# A nanobody against a GST N-terminal domain, mutant by mutant

The starting design was a 121-residue nanobody that could not be placed with any confidence on its target, a GST N-terminal domain-containing protein from Saprolegniaceae. Each effect reported here rests on a modelled complex, so structures and outcomes alike were computed, not measured.

Target: MTFPTLKLTYFDMTGRAELVRLALHAGGIPFEDERLTREQFGAVKPTLPFKQVPTLTVDGVVMAQSHAMARYAGRLSGLYPTEALEAFRVDELLAASDDTLAKLMPSFREQDPAKPAHA

Starting nanobody: QVQLVETGGGLVQPGGSLRLSCAASGFTFHLSGMGWARQVPGKGLEWVSYIYRSGYAFYQDSVKGRFTISRDNAKSTVYLQMNSLKPEDTAVYYCATPKTYTSTSRESYSWGQGTQVTVSS

The two are predicted to dock like this:
């Protein structure tokens, strides 16, 4: 591979992918923003690490879990700190963003059976 | 307006070294990633290396261990140190920085004018 490629795969919606899109954008990291139709998702679902989206394909390797993707983007850009307490504060905000989304969109969570299992 | 100016190309014998520089202006350099690509004669444009804002770097397999990308944020400059040069490294080398983040196509980058590197005995 001559250049590391990043491809974020999700539906044509904000949802769980928006955190990752924002992290990549704030980090100044180019990525392919792949937006699947429901039919396209059904076709690729069996090959995915957790049979869920979003995924981040890193140089051809499909990776999962939106918080892990956001932290990876942060490490590439220097936005994710190396000092233990500062890193803890970032992890706290990531966890809080899930809590906030769950409170603001309870019907969305109930209607999304593919919701990823993460902290 | 984004401007990228490459320097440091030239003629060198196999096994030699060159250091390319890319002076950048017109954007917030320390917030952007920077890359080097090369146009090999008779071939398409190919990526050589990319450095993220943190200093984390990637290299194409054919140059790993021989080339080193680096950046100096105070000077808004990215470098490519090229050691153990081979004839197949002969190309026009271009510096690049992203202008959009929704694609990795050639059009999603701003490009310099290029600098010729020729490796020949």
């Amino acid at each position: 591979m001559t250049f590391p490629t990043l491809k974020l795969t999700y539906f044509d919606m904000t949802g769980r992918a928006e955190l990752v899109r924002l992290a990549l954008h704030a980090g100044g990291i180019p990525f392919e923003d792949e937006r699947l139709t429901r039919e396209q998702f059904g076709a690729v679902k069996p090959t995915l690490p957790f049979k869920q989206v979003p995924t981040l394909t890193v140089d051809g390797v499909v990776m999962a879990q939106s918080h892990a993707m956001a932290r990876y983007a942060g490490r590439l850009s220097g936005l994710y700190p190396t000092e233990a307490l500062e890193a803890f504060r970032v992890d706290e905000l990531l966890a809080a963003s899930d809590d906030t989304l769950a409170k603001l969109m309870p019907s969305f969570r109930e209607q999304d059976p593919a919701k990823p299992a993460h902290a | 307006q984004v401007q990228l100016v490459e320097t440091g190309g030239g003629l060198v014998q196999p096994g030699g070294s060159l250091r390319l520089s890319c002076a950048a202006s017109g954007f917030t350099f320390h917030l952007s990633g920077m890359g080097w690509a090369r146009q090999v004669p008779g071939k398409g444009l190919e990526w050589v290396s990319y450095i993220y804002r943190s200093g984390y770097a990637f290299y194409q397999d054919s140059v790993k261990g021989r080339f080193t990308i680096s950046r100096d944020n105070a000077k808004s400059t990215v470098y490519l140190q090229m050691n153990s040069l081979k004839p197949e490294d002969t190309a026009v080398y271009y510096c690049a920085t992203p202008k959009t983040y929704t694609s990795t196509s050639r059009e999603s980058y701003s490009w310099g004018q290029g600098t010729q590197v020729t490796v020949s005995s």

Every change was in the nanobody, numbered sequentially rather than by an antibody scheme.

## Y56G and P98F

The first mutant changed Tyr56 in CDR2 and Pro98 in CDR3, neither of which had an assignable partner. Predicted affinity was lower. The position remained uncertain, leaving no contacts to explain why.

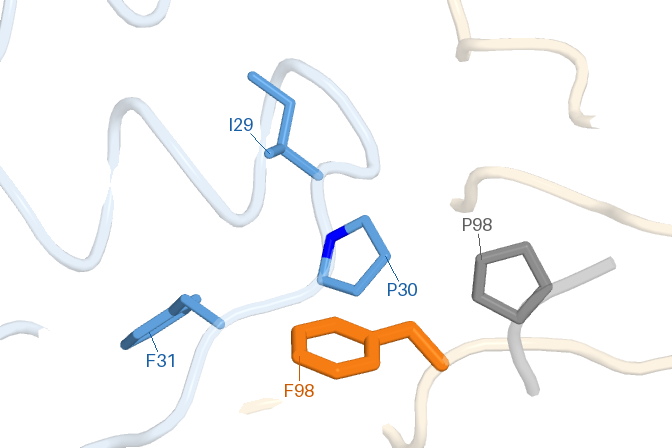
P98F near target Ile29, Pro30 and Phe31, with the old side chain gray, the new one orange and target residues blue. Each close-up shows one of several predicted models, with close polar atoms joined by dashes; some don't hold up in repeat predictions, and the text doesn't count them.

## S54H

Ser54 in CDR2, also without defined contacts, became a bulkier histidine. This was a predicted loss, and the nanobody still found no reliable site.

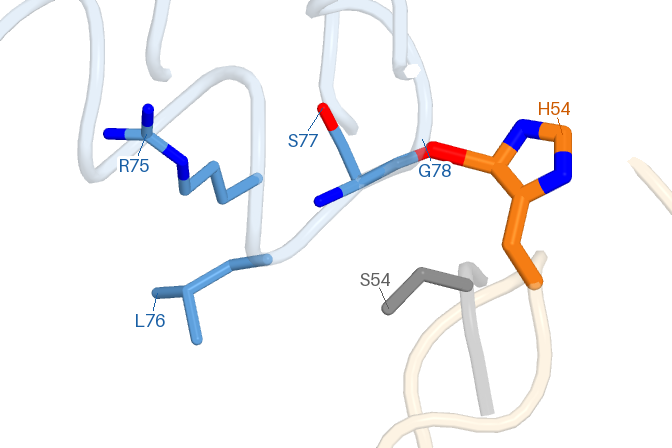
S54H beside target Arg75, Leu76, Ser77 and Gly78.

## Y50F, F58W and Y101K

Three aromatics with no known partners were replaced: Tyr50 and Phe58 in CDR2, and Tyr101 in CDR3. Computed affinity fell, with no interpretable interface.

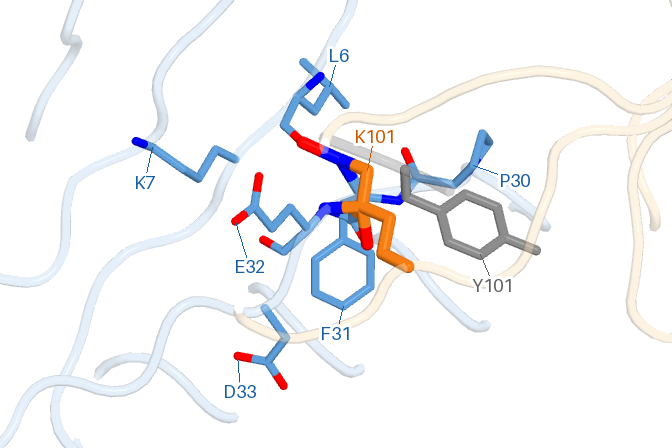
Y101K near target Pro30 to Asp33, with the old binder laid onto the new pose.

## L31G

Leu31 in CDR1, whose contacts were equally undefined, gave up its side chain. A predicted loss followed, which the unsettled model could not explain.

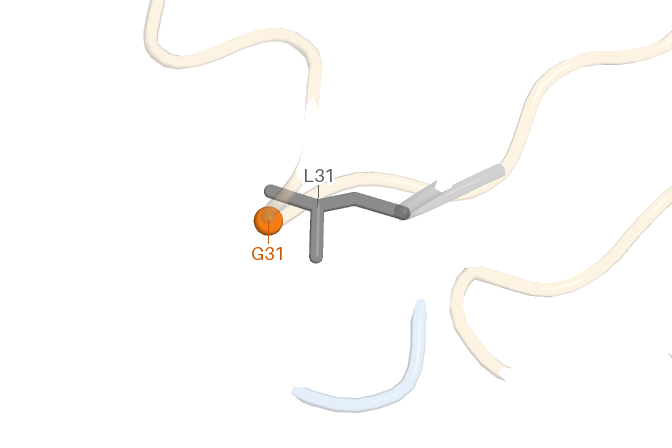
L31G, with no target residue close enough to draw.

## Y50D, Y59F and T102V

This mutant changed Tyr50 and Tyr59 in CDR2 and Thr102 in CDR3, all still without assigned contacts. Predicted affinity was lower and placement stayed ambiguous, so the starting design was retained.

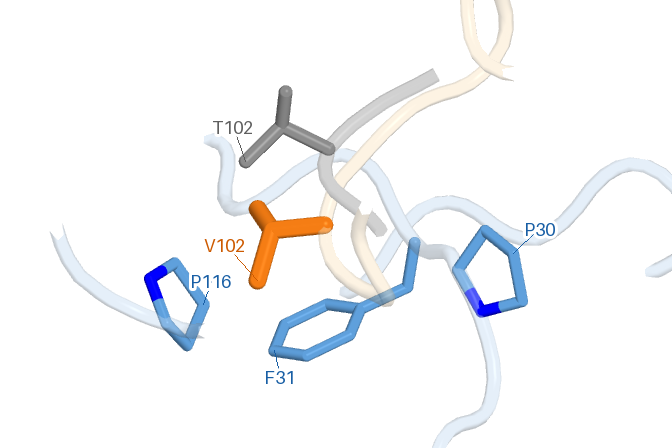
T102V near target Pro30, Phe31 and Pro116, with the old binder laid onto the new pose.

## F58R and Y109W

Phe58 in CDR2 and Tyr109 in CDR3, neither with an identifiable partner, became arginine and tryptophan. The result was a large predicted gain, and both were carried forward.

The nanobody now had a definite site. Arg58 formed a salt bridge with target Asp59, lay against target Phe3 and Pro4, and hydrogen-bonded to the Pro4 backbone. Trp109 covered target Pro4 and Pro30. Arginine's long aliphatic stem and charged tip suit a greasy patch bordered by an acid, though the two changes were not separated.

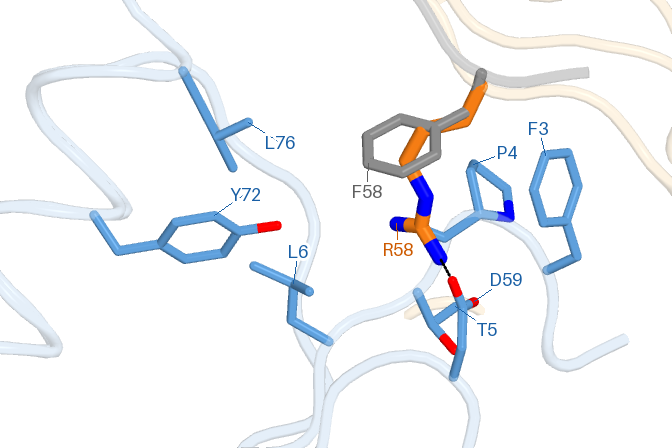
F58R among target Phe3, Pro4, Asp59 and Leu76.

## S103N and T104P

In CDR3, Ser103 shared a main-chain hydrogen bond with Phe31 in a target strand, and Thr104 rested on target Thr5. Changing both raised predicted affinity, making this the best design so far.

Both contacts survived, and Asn103 also reached target Asp33, hydrogen-bonding to its backbone. Nanobody Ser54 gained bonds to the backbone of target Arg75 and Leu76. The longer amide may have extended the strand pairing, while proline may have steadied the loop.

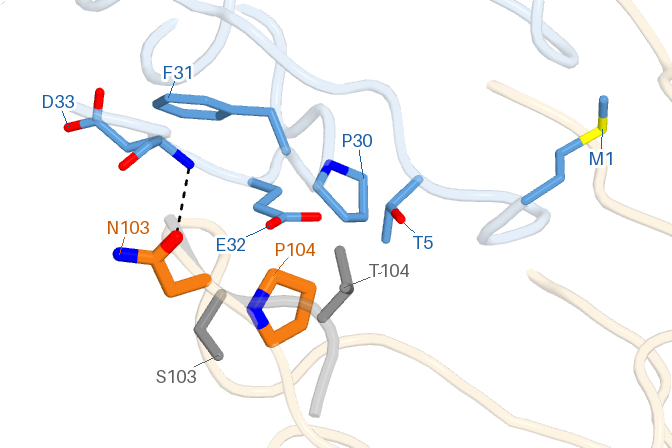
S103N and T104P beside target Thr5 and Pro30 to Asp33.

## Y50S, S54P and Y56G

In CDR2, Tyr50 lay on target Pro4 and Pro30, Ser54 bonded to the backbone of target Arg75 and Leu76 while touching Ser77, and Tyr56 leaned on Leu76. Replacing all three brought a large predicted loss.

The complex lost its defined arrangement. Two rings were gone, and proline has neither a hydroxyl nor a backbone NH to donate, so several supports probably failed together.

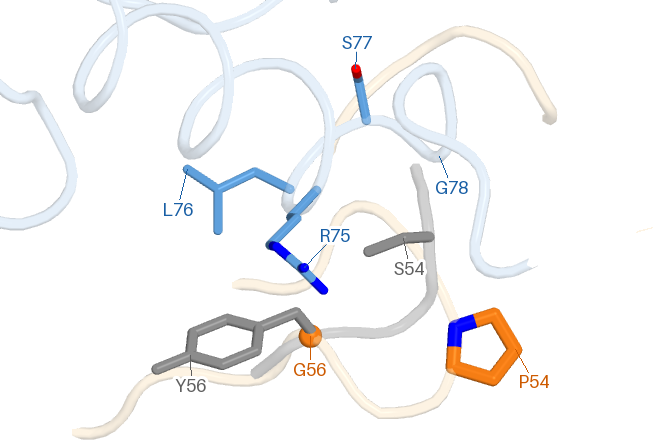
S54P and Y56G near target Arg75 to Gly78, with the variant laid onto the earlier design's pose.

## Y50L and S54F

Here Tyr50, over the two target prolines, became leucine, and Ser54, bonded to the end of the target helix, became phenylalanine. Predicted affinity was lower.

The nanobody shifted, putting Leu50 on target Phe3 and Pro4, and Phe54 on target Gly27 and Ser77. The bonds at position 54 vanished, as did those from nanobody Trp47 and Tyr52 to the target backbone. Added nonpolar contact apparently did not repay them.

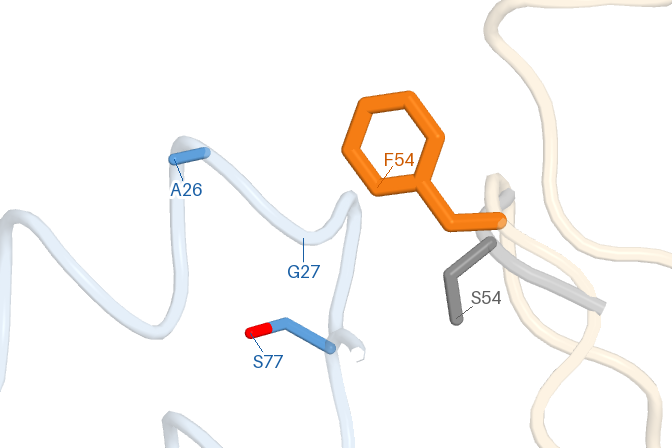
S54F near target Ala26, Gly27 and Ser77, with the old binder laid onto the new pose.

## N103T and R106P

Asn103 bonded to the backbone of target Phe31 and Asp33, whereas Arg106, further along CDR3, had no lasting partner. Their joint replacement gave a predicted loss.

Thr103 only grazed target Phe31, Pro106 engaged nothing consistently, and nanobody Tyr52 lost its bond to target Pro4. Weakened strand pairing seemed the likeliest cause.

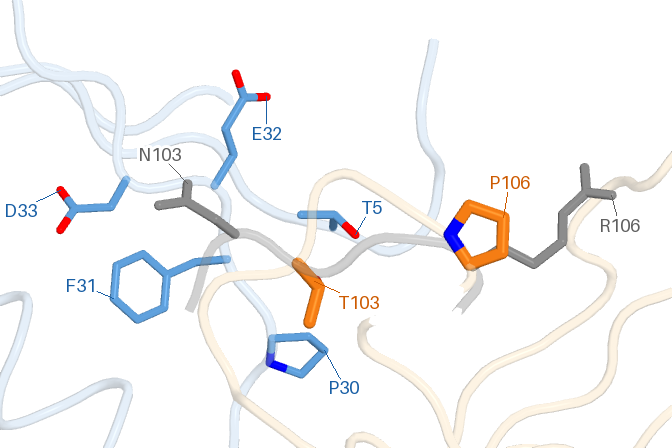
N103T and R106P with target Thr5 and Pro30 to Asp33.

## Y101F and N103D

Tyr101 covered target Gly28, Ile29 and Pro30 and paired with the Phe31 main chain, alongside Asn103's bonds to the same strand. With both changed, computed affinity dropped sharply.

Phe101 kept the tyrosine's contacts, but Asp103 lost both bonds, and nanobody Tyr52 and Arg58 lost theirs to target Pro4. Aspartate lacks asparagine's side-chain donor, and target Glu32 and Asp33 may have repelled it.

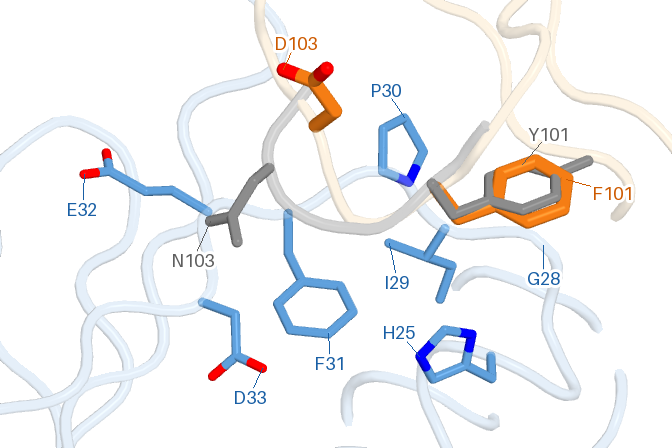
Y101F and N103D along target Gly28 to Asp33.

## W109Y

Trp109, lying across target Pro4 and Pro30, reverted to tyrosine. Predicted affinity was higher, and the change was kept.

Tyr109 held only target Pro30, while nanobody Tyr101 gained target His25 and Tyr52 lost its bond to Pro4. These contacts do not readily explain the gain. The tryptophan was evidently dispensable here, suggesting that Arg58 had mattered more in the earlier pair.

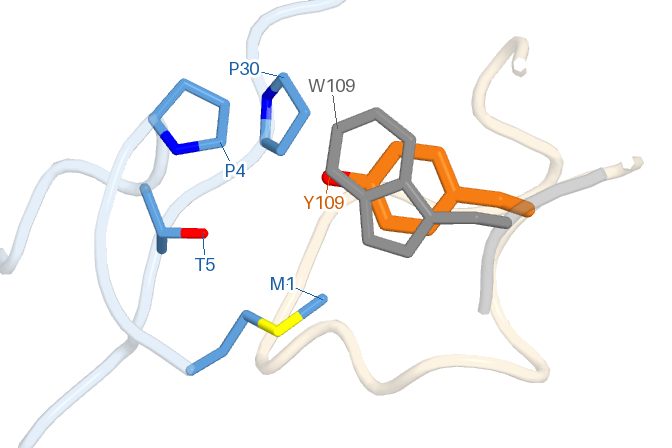
W109Y near target Met1, Pro4, Thr5 and Pro30.

## Y101F, P104K and S105N

Tyr101 now touched target His25 and Gly28 to Phe31, Pro104 sat against target Thr5 and Pro30, and Ser105 had no regular partner. This CDR3 mutant produced a large predicted loss.

Phe101 kept its main-chain bond but left target Ile29 and Pro30, and neither Lys104 nor Asn105 found a stable contact. Nanobody Thr102 and Asn103 lost their contact and bond, respectively, with target Asp33. Removing the proline may have loosened the loop, although the missing tyrosine hydroxyl could also have contributed.

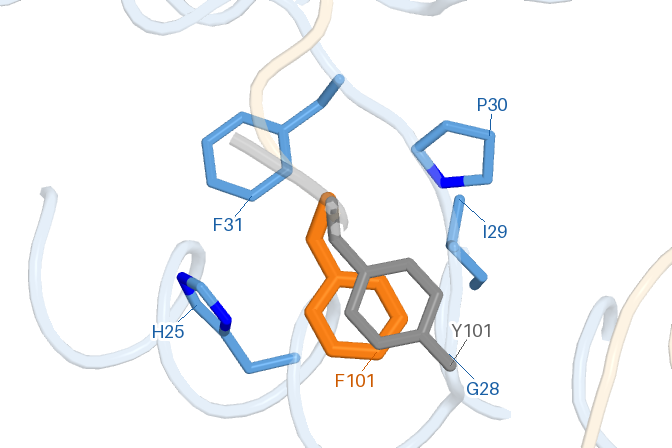
Y101F against target His25 and Gly28 to Phe31.

## G33D, Y56N and Y109D

Gly33 in CDR1 just brushed target Gly28, while Tyr56 and Tyr109 rested on target Leu76 and Pro30, respectively. All three became polar or acidic, and predicted affinity was far lower.

No dependable placement remained. Removing two rings and bringing carboxylates toward a nonpolar surface probably both hurt.

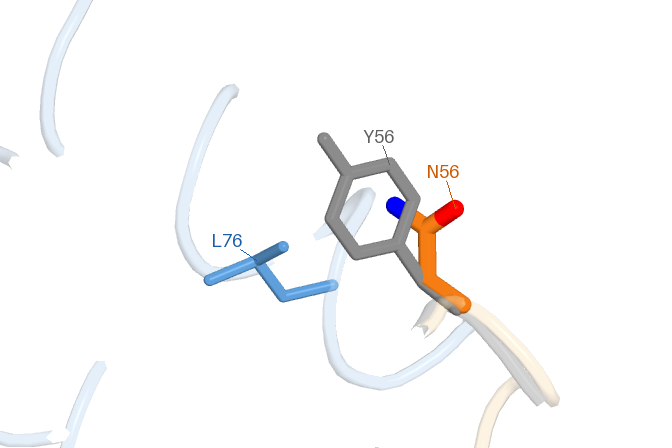
Y56N beside target Leu76, with the variant laid onto the earlier design's pose.

## G33F

Gly33, with its marginal contact to target Gly28, next became phenylalanine alone. Predicted affinity was essentially unchanged, and the mutant was not adopted.

The ring reached target Pro30 and the nanobody shifted, bringing Tyr109 onto target Phe3. However, nanobody Tyr50 left Pro30, and Ser54 lost its bond to target Arg75 and its main-chain bond to Leu76. The exchange seems to have balanced out.

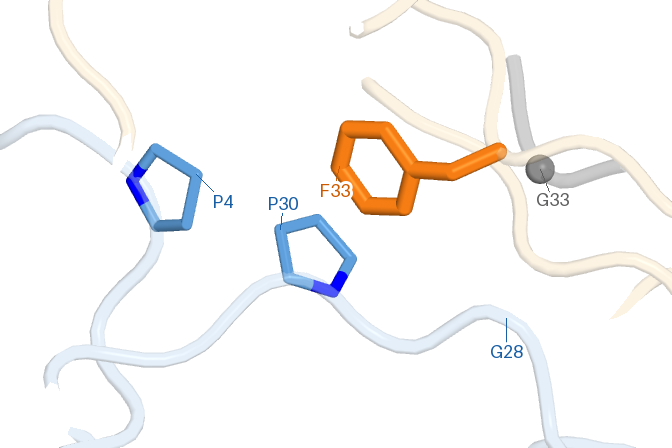
G33F near target Pro4, Gly28 and Pro30.

## G33F, A57S and R106P

The same change at Gly33, beside target Gly28, was combined with changes at Ala57 in CDR2 and Arg106 in CDR3, neither of which had a persistent contact. This gave a predicted gain and became the best design so far.

Phe33 met target Phe3 and Pro30, Pro106 lay against target Met1 and Thr2, and Ser57 remained unengaged. Nanobody Tyr50 and Ala96 gained target Phe3, and framework Leu45 gained Met1, although the contacts lost with G33F alone were lost again. Enclosing the target's N-terminus probably helped. Since G33F alone was neutral and R106P had appeared in a predicted loss, the benefit may depend on the combination.

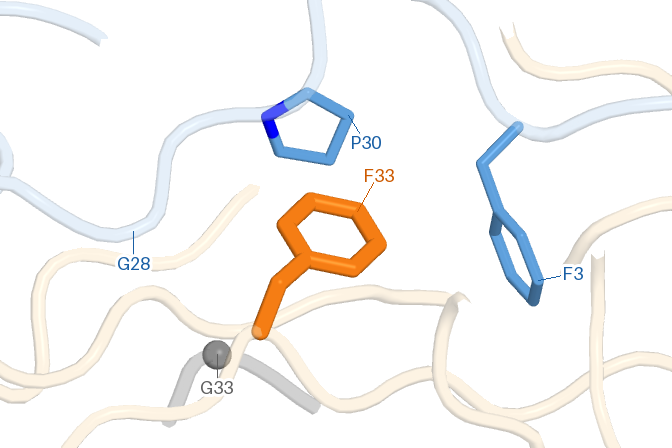
G33F beside target Phe3, Gly28 and Pro30.

## Y56W, P104G and P106E

Tyr56 touched target Leu76, Pro104 skimmed target Thr2, Thr5 and Pro30 to Glu32, and Pro106 contacted target Met1 and Thr2. Changing them together lowered predicted affinity steeply.

The nanobody's position became uncertain again. Losing both prolines may have left CDR3 too flexible, though the larger ring or new charge could share responsibility.

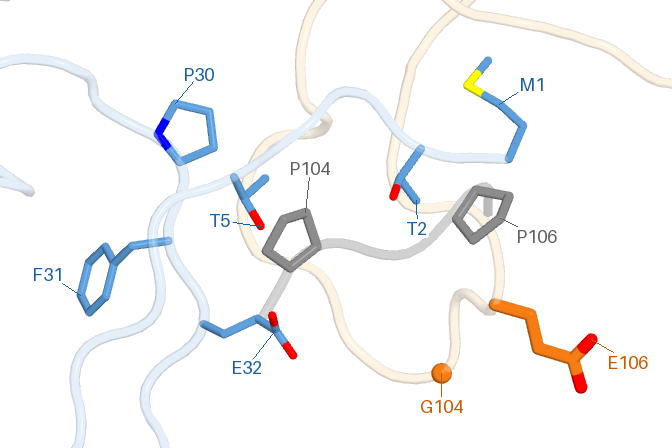
P104G and P106E near target Met1, Thr2, Thr5 and Pro30 to Glu32, with the variant laid onto the earlier design's pose.

## What this target wants from a binder

The best design overall carried G33F, A57S, F58R, S103N, T104P and R106P. It had a confidently modelled interface and far higher predicted affinity than the start.

Final nanobody: QVQLVETGGGLVQPGGSLRLSCAASGFTFHLSFMGWARQVPGKGLEWVSYIYRSGYSRYQDSVKGRFTISRDNAKSTVYLQMNSLKPEDTAVYYCATPKTYTNPSPESYSWGQGTQVTVSS

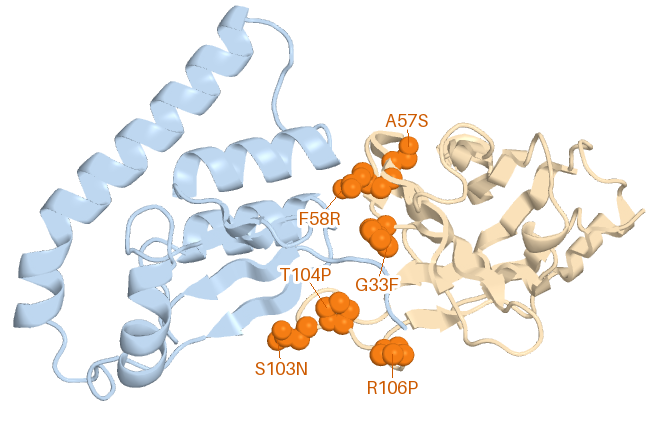
The final complex, with the target pale blue, the binder pale orange and side chains that differ from the start as orange spheres.

The predictions favored a largely nonpolar cradle for target Met1 to Pro4, built from nanobody Phe33, Leu45, Trp47, Tyr50, Ala96, Pro106, Tyr109 and Trp111. They favored arginine at 58, opposite target Asp59, and tyrosine over tryptophan at 109.

At the target's Phe31 strand, they favored main-chain pairing through nanobody Tyr101 and Asn103, with a neutral amide at 103 and proline at 104. Around target Leu76, they favored the rings of nanobody Tyr52 and Tyr56 and a small hydrogen-bonding residue at 54, with Arg53 bonding to the target Ala26 backbone.

Predicted losses accompanied acids at nanobody positions 33, 103, 106 and 109, replacement of Ser54, removal of the rings at 50 and 56, and loss of Pro104. Most of these changes came in groups, so they are patterns to avoid rather than established individual effects.